# Swapping residues in a minibinder against a DpnII-like protein

The target is a bacterial type II restriction endonuclease DpnII-like domain-containing protein.

Target sequence: MKRNFDKWFSSFKANISNYQYYVDFEKVLKNVNDIKIELNILNSLLGTNNFENDFQKIVKKYPETLKCIPILLATRRHEIYISEAEETYLFSFETMNYSVEKYTNFMKQTGLSNIFQKCLINNLLDYVLGVEVGLDFHSRKNRAGLLMEKLEKMQQYLWKKLLII

Starting binder: MSFEELFDSLSDYAKFFVEFIFDYARENGEDPELVEEILRMIMEAKDKGIDPEEFRKKLKKVKDPFLIGMLFNLFLFLN

Predicted complex (target, then binder):
Amino acid sequence: MKRNFDKWFSSFKANISNYQYYVDFEKVLKNVNDIKIELNILNSLLGTNNFENDFQKIVKKYPETLKCIPILLATRRHEIYISEAEETYLFSFETMNYSVEKYTNFMKQTGLSNIFQKCLINNLLDYVLGVEVGLDFHSRKNRAGLLMEKLEKMQQYLWKKLLII
Amino acid sequence: MSFEELFDSLSDYAKFFVEFIFDYARENGEDPELVEEILRMIMEAKDKGIDPEEFRKKLKKVKDPFLIGMLFNLFLFLN
């Protein structure tokens, strides 16, 4: 016999009809739609056996695909800090401020390359849509700068923990 | 700690997000017991840590990338 999960879960659903109260689905869909061409170009990398070569080819031809990378890491920021040994790099994703090789290393260091190689997900558009919904649930509570700073530090740690494996 | 105790300790916004995740999973044919297991791992991660390989293996059983995106986001928000 399965656990009585539905009965337990139903005890929490007193006001479930109000999800639109927390999530602006029209805006979420617009955010994804604004980058859907670039996301679809990156979809071609899913399942690649040679991520470094294929990613570099795409970025050299379509550098605008870089603007999709922050949301894959669940941030709406356009710049991301990475610390290596004695140096800190600030990667821009609106304009390419480093070589394609450095962005390729960024994808490896954050573990994003594993999302593509290990086929954790099979559609980046739907994945990003889910991330955008989650960001809306957070945004109402967490507009203060201090919480955003804490999330940024934890995001780098968690990206490495979750994605490199 | 019971799932109910973990859920009751969440902020109101996190509770609504978890409720949305369960509603979506049920309406779209995902296994609710799998979703509960993943959510328990997420909610316990701050205090107990998380095995990244086990977490990734559980996520690979989720069929819907939209649900994966929401679960990944919840993990980052809570931890």
């Amino acid at each position: 016999m399965k656990r009585n999960f539905d009965k337990w879960f139903s005890s929490f659903k007193a006001n479930i009809s109000n999800y639109q109260y927390y999530v602006d689905f029209e805006k979420v869909l617009k955010n994804v739609n604004d980058i859907k061409i670039e996301l679809n170009i990156l979809n071609s990398l899913l399942g690649t056996n040679n991520f470094e070569n294929d990613f570099q080819k795409i970025v050299k031809k379509y550098p605008e695909t870089l603007k999709c990378i922050p949301i894959l890491l669940a941030t709406r920021r356009h710049e991301i800090y990475i610390s290596e040994a004695e140096e800190t790099y600030l990667f821009s994703f609106e304009t390419m401020n480093y070589s394609v090789e450095k962005y390729t290393n960024f994808m490896k260091q954050t573990g994003l390359s594993n999302i593509f190689q290990k086929c954790l997900i099979n559609n980046l558009l739907d994945y990003v849509l889910g991330v955008e919904v989650g960001l809306d649930f957070h945004s109402r509570k967490n507009r203060a700068g201090l919480l955003m700073e804490k999330l940024e530090k934890m995001q780098q740690y968690l990206w490495k923990k979750l994605l490199i494996i | 700690m019971s799932f109910e105790e973990l859920f009751d300790s969440l902020s109101d916004y996190a509770k609504f997000f978890v409720e949305f995740i369960f509603d979506y999973a049920r309406e779209n044919g995902e296994d609710p017991e799998l979703v509960e297991e993943i959510l328990r791992m997420i909610m316990e991660a701050k205090d107990k840590g998380i095995d990244p390989e086990e977490f990734r293996k559980k996520l690979k059983k989720v069929k819907d990338p939209f649900l994966i995106g929401m679960l990944f986001n919840l993990f980052l928000f809570l931890n």

All structures and outcomes here are computed rather than measured, so each gain or loss reflects how a predicted interface is rated.

1. We begin with D23Y, and the result is a predicted loss. D23, on the binder's second helix, forms a salt bridge with target K13 and a hydrogen bond to target Y19. Tyrosine gives up both and rests against target F12 instead. The new aromatic contact apparently does not repay what is given up, so the starting design remains the parent sequence, the one we build on.

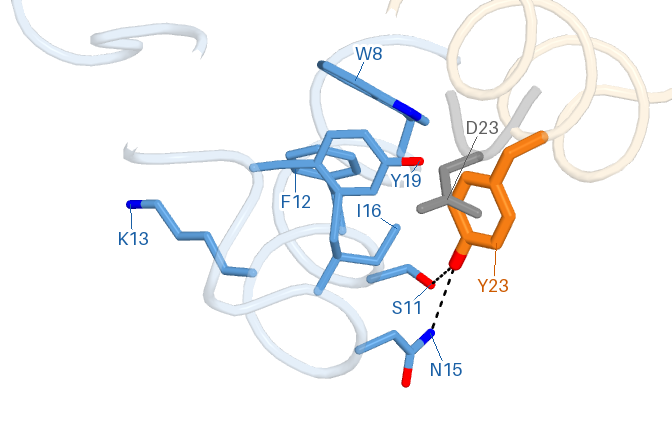
D23Y with target F12, K13 and Y19, showing the old side chain in gray, the new one in orange and target residues in blue. Only one of the repeated predictions is pictured each time, with dashes for its possible hydrogen bonds; the text follows the consensus of the predictions, so the two can differ.

2. Next comes F17L/F72L, which brings a large predicted loss. In the parent sequence, F17 on the second helix lies against target G134, F137 and H138, while F72 on the fifth helix meets target Y127. Leucine is still hydrophobic, but it lacks a ring's broad, flat face. The variant cannot be placed reliably on the target, and this step alone cannot tell us which swap is responsible.

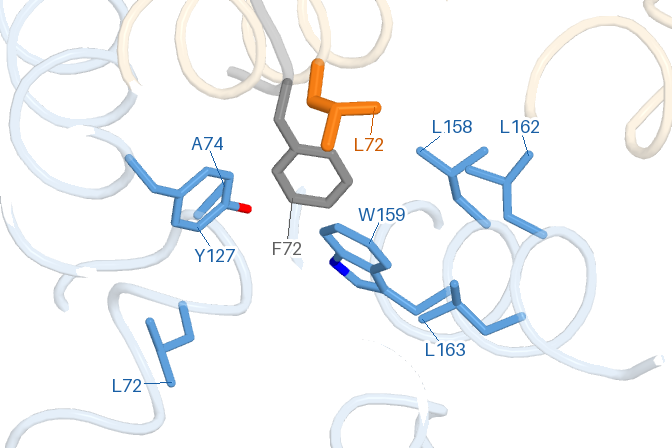
F72L among target residues including Y127, L158 and L162.

3. With L76E we get a predicted loss. L76, on the binder's fifth helix, only grazes target L73 and A74. The glutamate settles against A74, the binder shifts, and its L59 picks up target L120. Added contact is therefore no guarantee of improvement. A plausible cost is that a charged group, which prefers water, now sits beside a nonpolar patch.

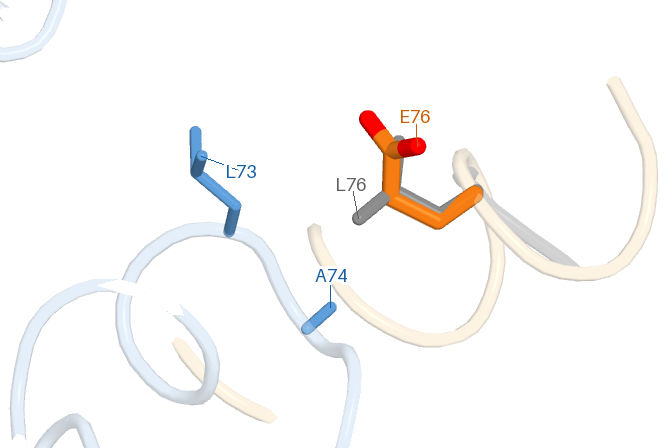
L76E beside target L73 and A74, with the old binder laid onto the new pose.

4. Y13F/F72S produces a large predicted loss. Binder Y13, on the second helix, normally touches target Y22, R140 and K141, and phenylalanine removes only its hydroxyl. Serine at binder position 72 removes the whole ring that meets target Y127. That looks like the harsher change, but the swaps arrive together and leave no trustworthy complex to inspect, so we cannot divide the blame.

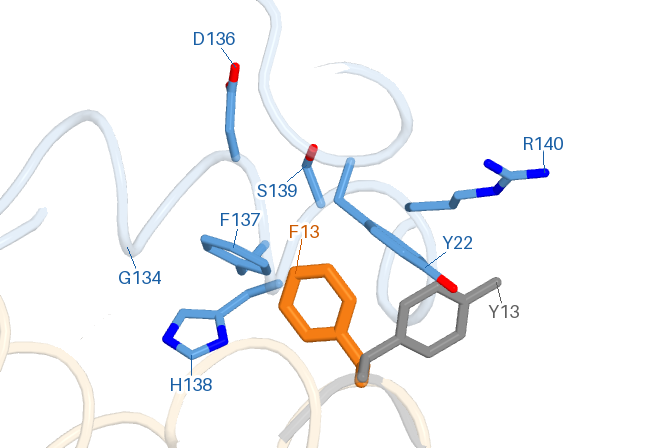
Y13F near target Y22, F137 and R140, with the variant laid onto the earlier design's pose.

5. Now we take F17S alone, and the predicted loss is large. A small polar side chain replaces the ring that covers target G134, F137 and H138, and the binder no longer finds a convincing position. Glycine has no side chain, so it leaves room on a helix surface for a partner's ring. We can infer that filling this space helps anchor the binder, which may also bear on step 2.

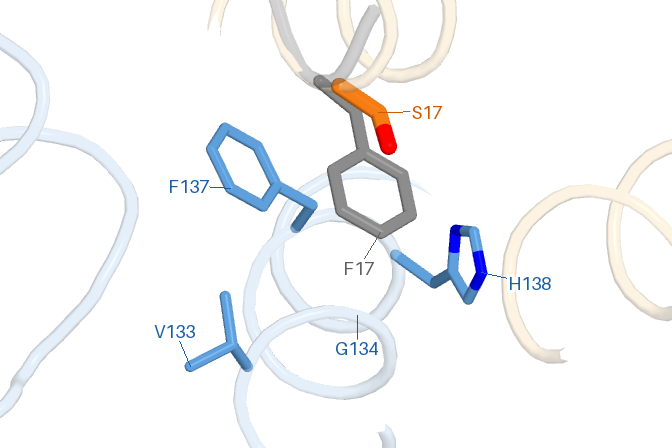
F17S facing target G134, F137 and H138, with the variant superimposed on the earlier pose.

6. The pair R56E/F77Q gives a predicted loss. On the binder's fourth helix, E56 turns a like-charge encounter with target K118 into a salt bridge and keeps touching target L120. On the fifth helix, Q77 still meets target H138, as the phenylalanine does. But the binder shifts, and H138 loses both its contact with binder F17 and its hydrogen bond with binder N73. That disruption may outweigh the better charge pairing, though neither swap is tested alone.

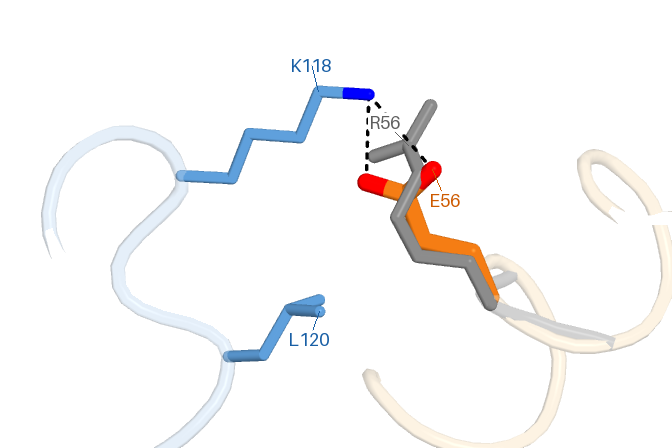
R56E with target K118 and L120, the old binder overlaid on the new pose.

7. D23M leaves predicted binding essentially unchanged. Methionine gives up the aspartate's salt bridge and hydrogen bond but lies along target N15 and Y19. Elsewhere, target R3 gains a hydrogen bond from binder Y24 and a salt bridge with binder D64. These changes may roughly cancel, and unlike the tyrosine of step 1, methionine stays in touch with Y19. We keep the parent sequence.

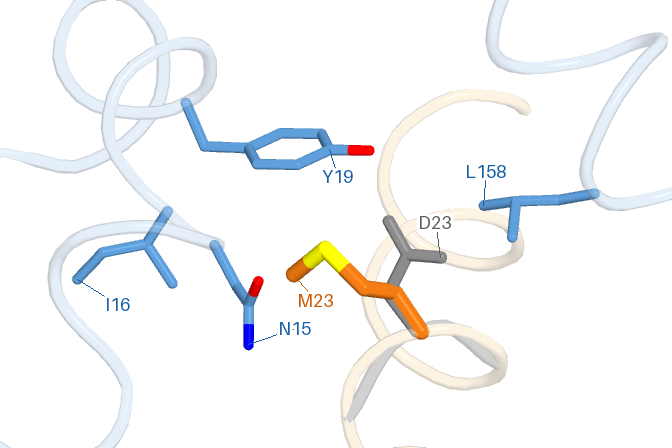
D23M near target N15, I16 and Y19, the old binder overlaid on the new pose.

8. F16Y yields a predicted gain. F16, on the binder's second helix, contacts target Y22, and the tyrosine keeps that contact while also reaching target F137. The pose adjusts, and binder I68 lets go of target I121. No hydrogen bond appears for the added hydroxyl, so the likelier benefit is fuller packing against the target's aromatic patch. F16Y becomes part of the parent sequence.

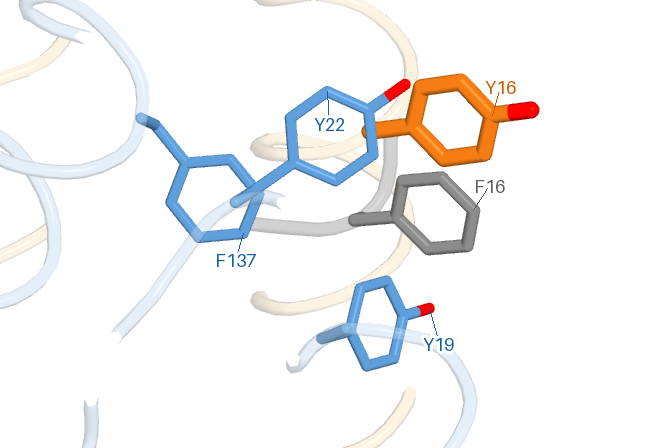
F16Y alongside target Y19, Y22 and F137.

9. For N73E/L76F, both on the fifth helix, we see a large predicted loss. Binder N73 sits against target G134 and hydrogen bonds to target H138 and the backbone of V131. Binder L76 just brushes target L73, A74 and L158. One swap replaces a neutral amide with a charge, and the other adds a rigid, bulky ring. Either could upset the fit, and the variant has no reliable pose to settle the matter.

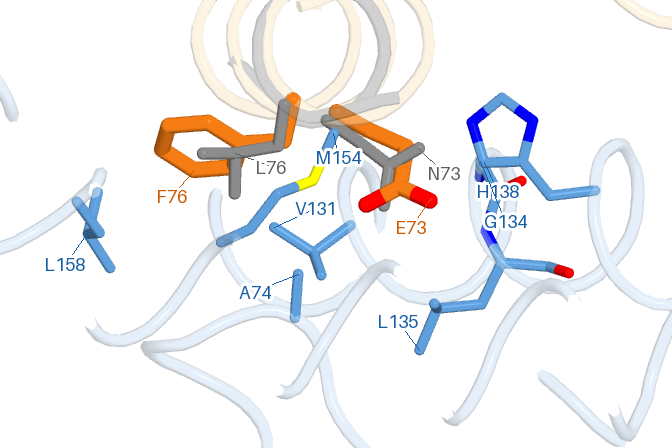
N73E/L76F near target A74, V131, H138 and L158, with the variant set onto the earlier pose.

10. E19K makes no appreciable difference to the prediction. In the current parent sequence, this second-helix residue only skims target Y19, and lysine does the same. Binder F20 loses a contact with target W8, at no evident cost. Tolerance of a full charge reversal suggests that binder position 19 is peripheral. The swap is not carried forward.

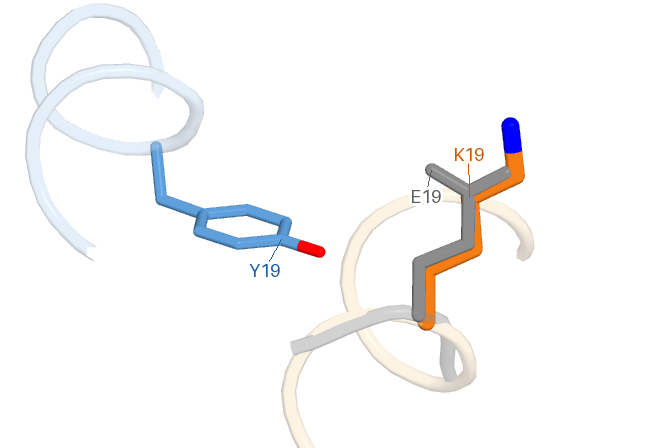
The binder's E19K next to target Y19.

11. Combining F17S/N73E leads to a large predicted loss. The binder loses its ring over target G134, F137 and H138, along with the amide that bonds to the target's V131 backbone, and no dependable complex emerges. Because F17S alone does comparable damage in step 5, it could account for the whole result. We learn little here about glutamate at position 73.

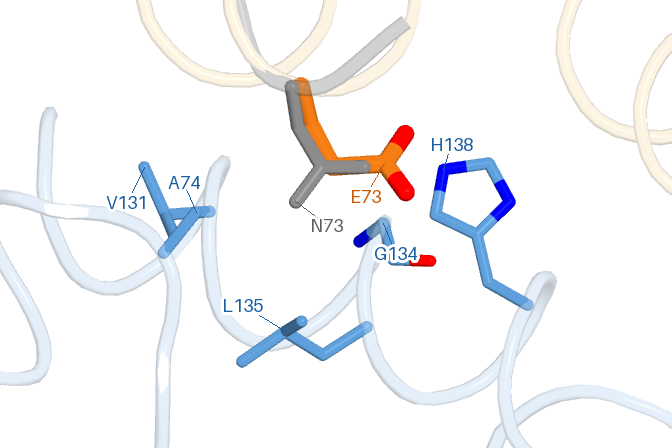
N73E by target V131, G134, L135 and H138, with the variant set onto the earlier pose.

12. F77H comes out as a large predicted loss. Histidine preserves the phenylalanine's contact with target H138 and even adds a hydrogen bond to it. The binder shifts, its I68 regains target I121, and its F20 leaves target W8. These contacts do not explain so large a drop. Together with F77Q in step 6, the result hints that this site prefers a nonpolar ring to a polar side chain.

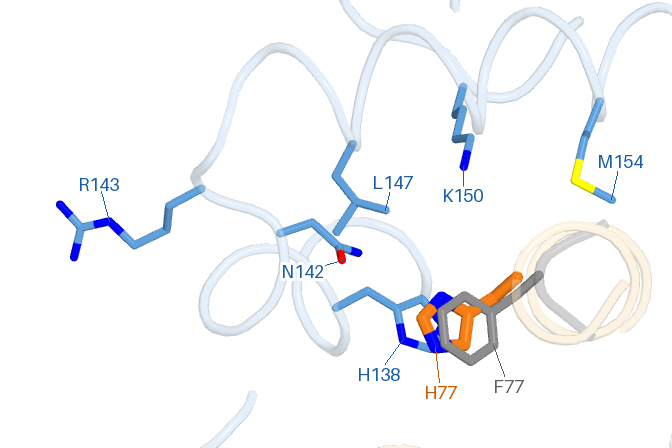
F77H with target residues including H138, L147 and M154.

13. E27D/L76F results in a large predicted loss. Binder E27, on the second helix, rests on target W8 and hydrogen bonds to it, and aspartate offers the same charge with less reach. The variant's placement is too uncertain to read contacts from. L76F is shared with step 9, which casts suspicion on a ring where leucine lightly touches the target, but neither step isolates it.

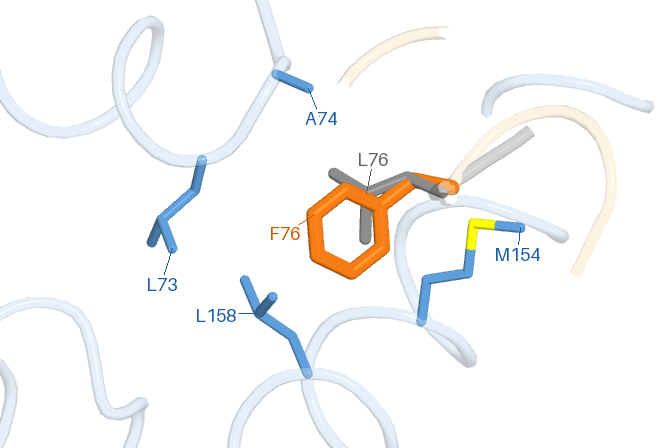
L76F near target L73, A74, M154 and L158, with the variant superimposed on the earlier pose.

14. With E27N/F72L, the outcome is a predicted gain. Binder N27 gives up the hydrogen bond to target W8 and only grazes target N15. Binder L72 keeps the contact with target Y127 and trades target L162 for I165. We cannot credit either swap alone, but position 72 evidently can do without a ring here, which points toward F17L as the trouble in step 2. Both swaps enter the parent sequence.

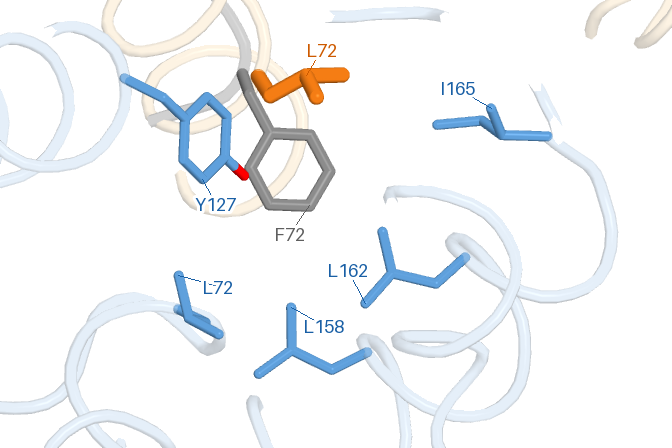
F72L with target Y127, L162 and I165.

15. P65S/N73E delivers a predicted gain. P65, on the binder's fifth helix, touches target D126 but cannot donate a hydrogen bond. Serine bonds to the backbone of target N122 and N123 and to the N122 side chain, while nestling against N123, D126 and Y127. Binder E73 loses the backbone bond to target V131, keeps a hydrogen bond to H138, and lies across V131, G134, L135 and H138. Both swaps could contribute, and both join the parent sequence. So N73E, present in two earlier losses, is acceptable in different company.

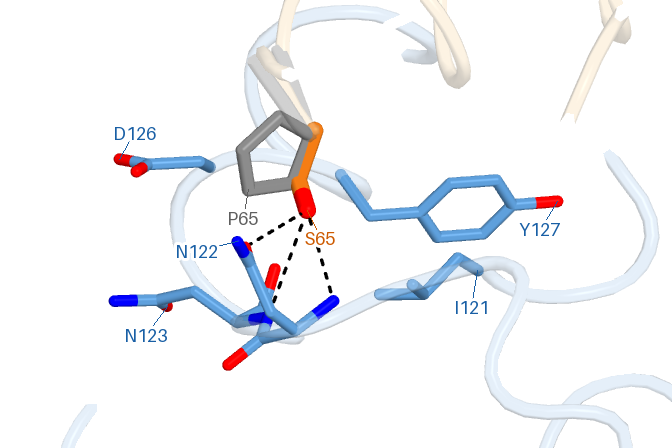
P65S beside target N122, N123, D126 and Y127.

16. Y13E causes a large predicted loss. In the parent sequence, Y13 leans on target Y22 and R140. We might expect glutamate to pair with that arginine, yet the variant has no credible docked arrangement. The ring probably matters because it offers a flat surface to both an aromatic neighbor and an arginine, which a carboxylate cannot replace.

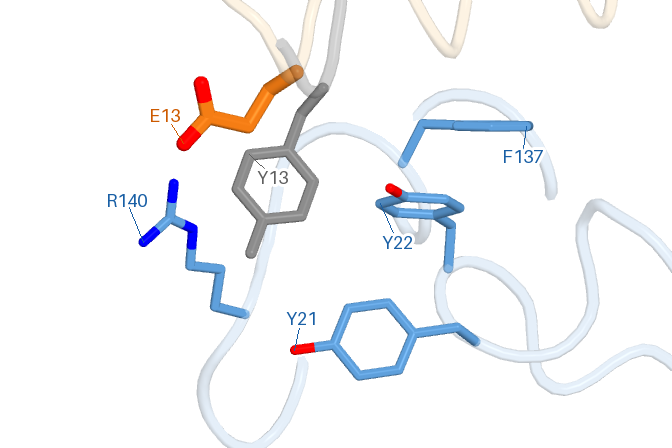
Y13E near target Y22, F137 and R140, with the variant laid onto the earlier pose.

17. From S65I/F66Y we get a large predicted loss. Isoleucine puts a branched hydrocarbon where serine hydrogen bonds to the target's N122 and N123 loop. Tyrosine adds a hydroxyl to a binder ring already surrounded by target W8, D126, L129, G130 and V133. Lost hydrogen bonding and crowding are both plausible, but with paired swaps and no reliable pose we cannot choose. Neither swap is kept.

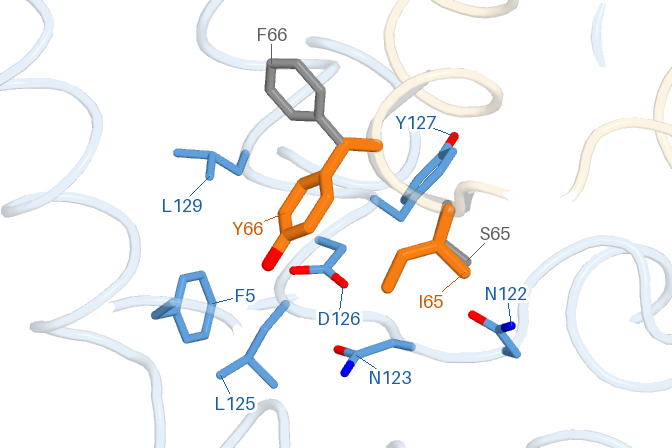
S65I/F66Y near target N122, N123, D126 and L129, with the variant laid onto the earlier pose.

The best design overall comes from step 15 and carries F16Y/E27N/P65S/F72L/N73E. It shows a large predicted gain over the start, and its interface is modelled with confidence.

Final binder: MSFEELFDSLSDYAKYFVEFIFDYARNNGEDPELVEEILRMIMEAKDKGIDPEEFRKKLKKVKDSFLIGMLLELFLFLN

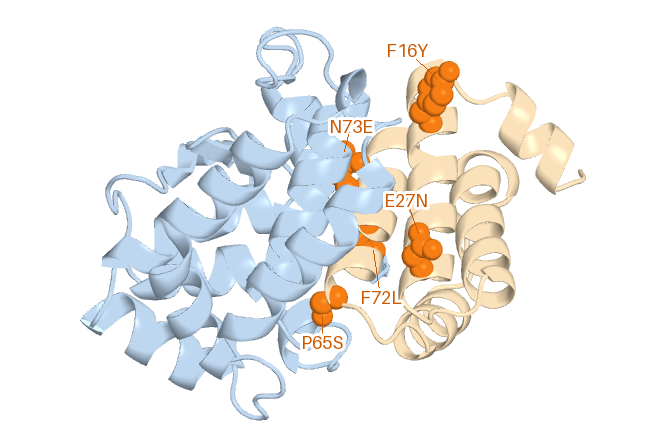
The whole final complex, with the target in pale blue, the binder in pale orange and side chains that differ from the start as orange spheres.

So what does this target want from a binder? The predictions favor an aromatic face on the binder's second helix. Y13 meets target Y22 and R140, Y16 spans target Y22 and F137, and F17 covers target G134, F137 and H138. Single swaps support each of those choices. Binder F20 extends the face toward target Y19, F25 and V133, although no step tests it.

On the fifth helix, the predictions favor a mix of hydrophobic packing and well-placed polar groups. That means a small hydrogen-bonding residue at binder position 65 for the target's N122 loop, phenylalanine at 66 over target L129 and G130, and a hydrophobic residue such as leucine at 72 against target Y127. Target H138 is served by a hydrogen-bonding side chain at binder position 73 and phenylalanine at 77. Except at 77, these preferences rest on paired swaps and are less certain.

The predictions disfavor trading the binder's rings at 13, 17 and 77 for the polar residues tried, and they argue against tyrosine at 23 and against glutamate, or possibly a bulky ring, at 76. Position 19 accepts either charge. Throughout, a new salt bridge or hydrogen bond is no assurance of a predicted gain, and the favored designs keep the second helix's aromatic face intact while refining the contacts around it.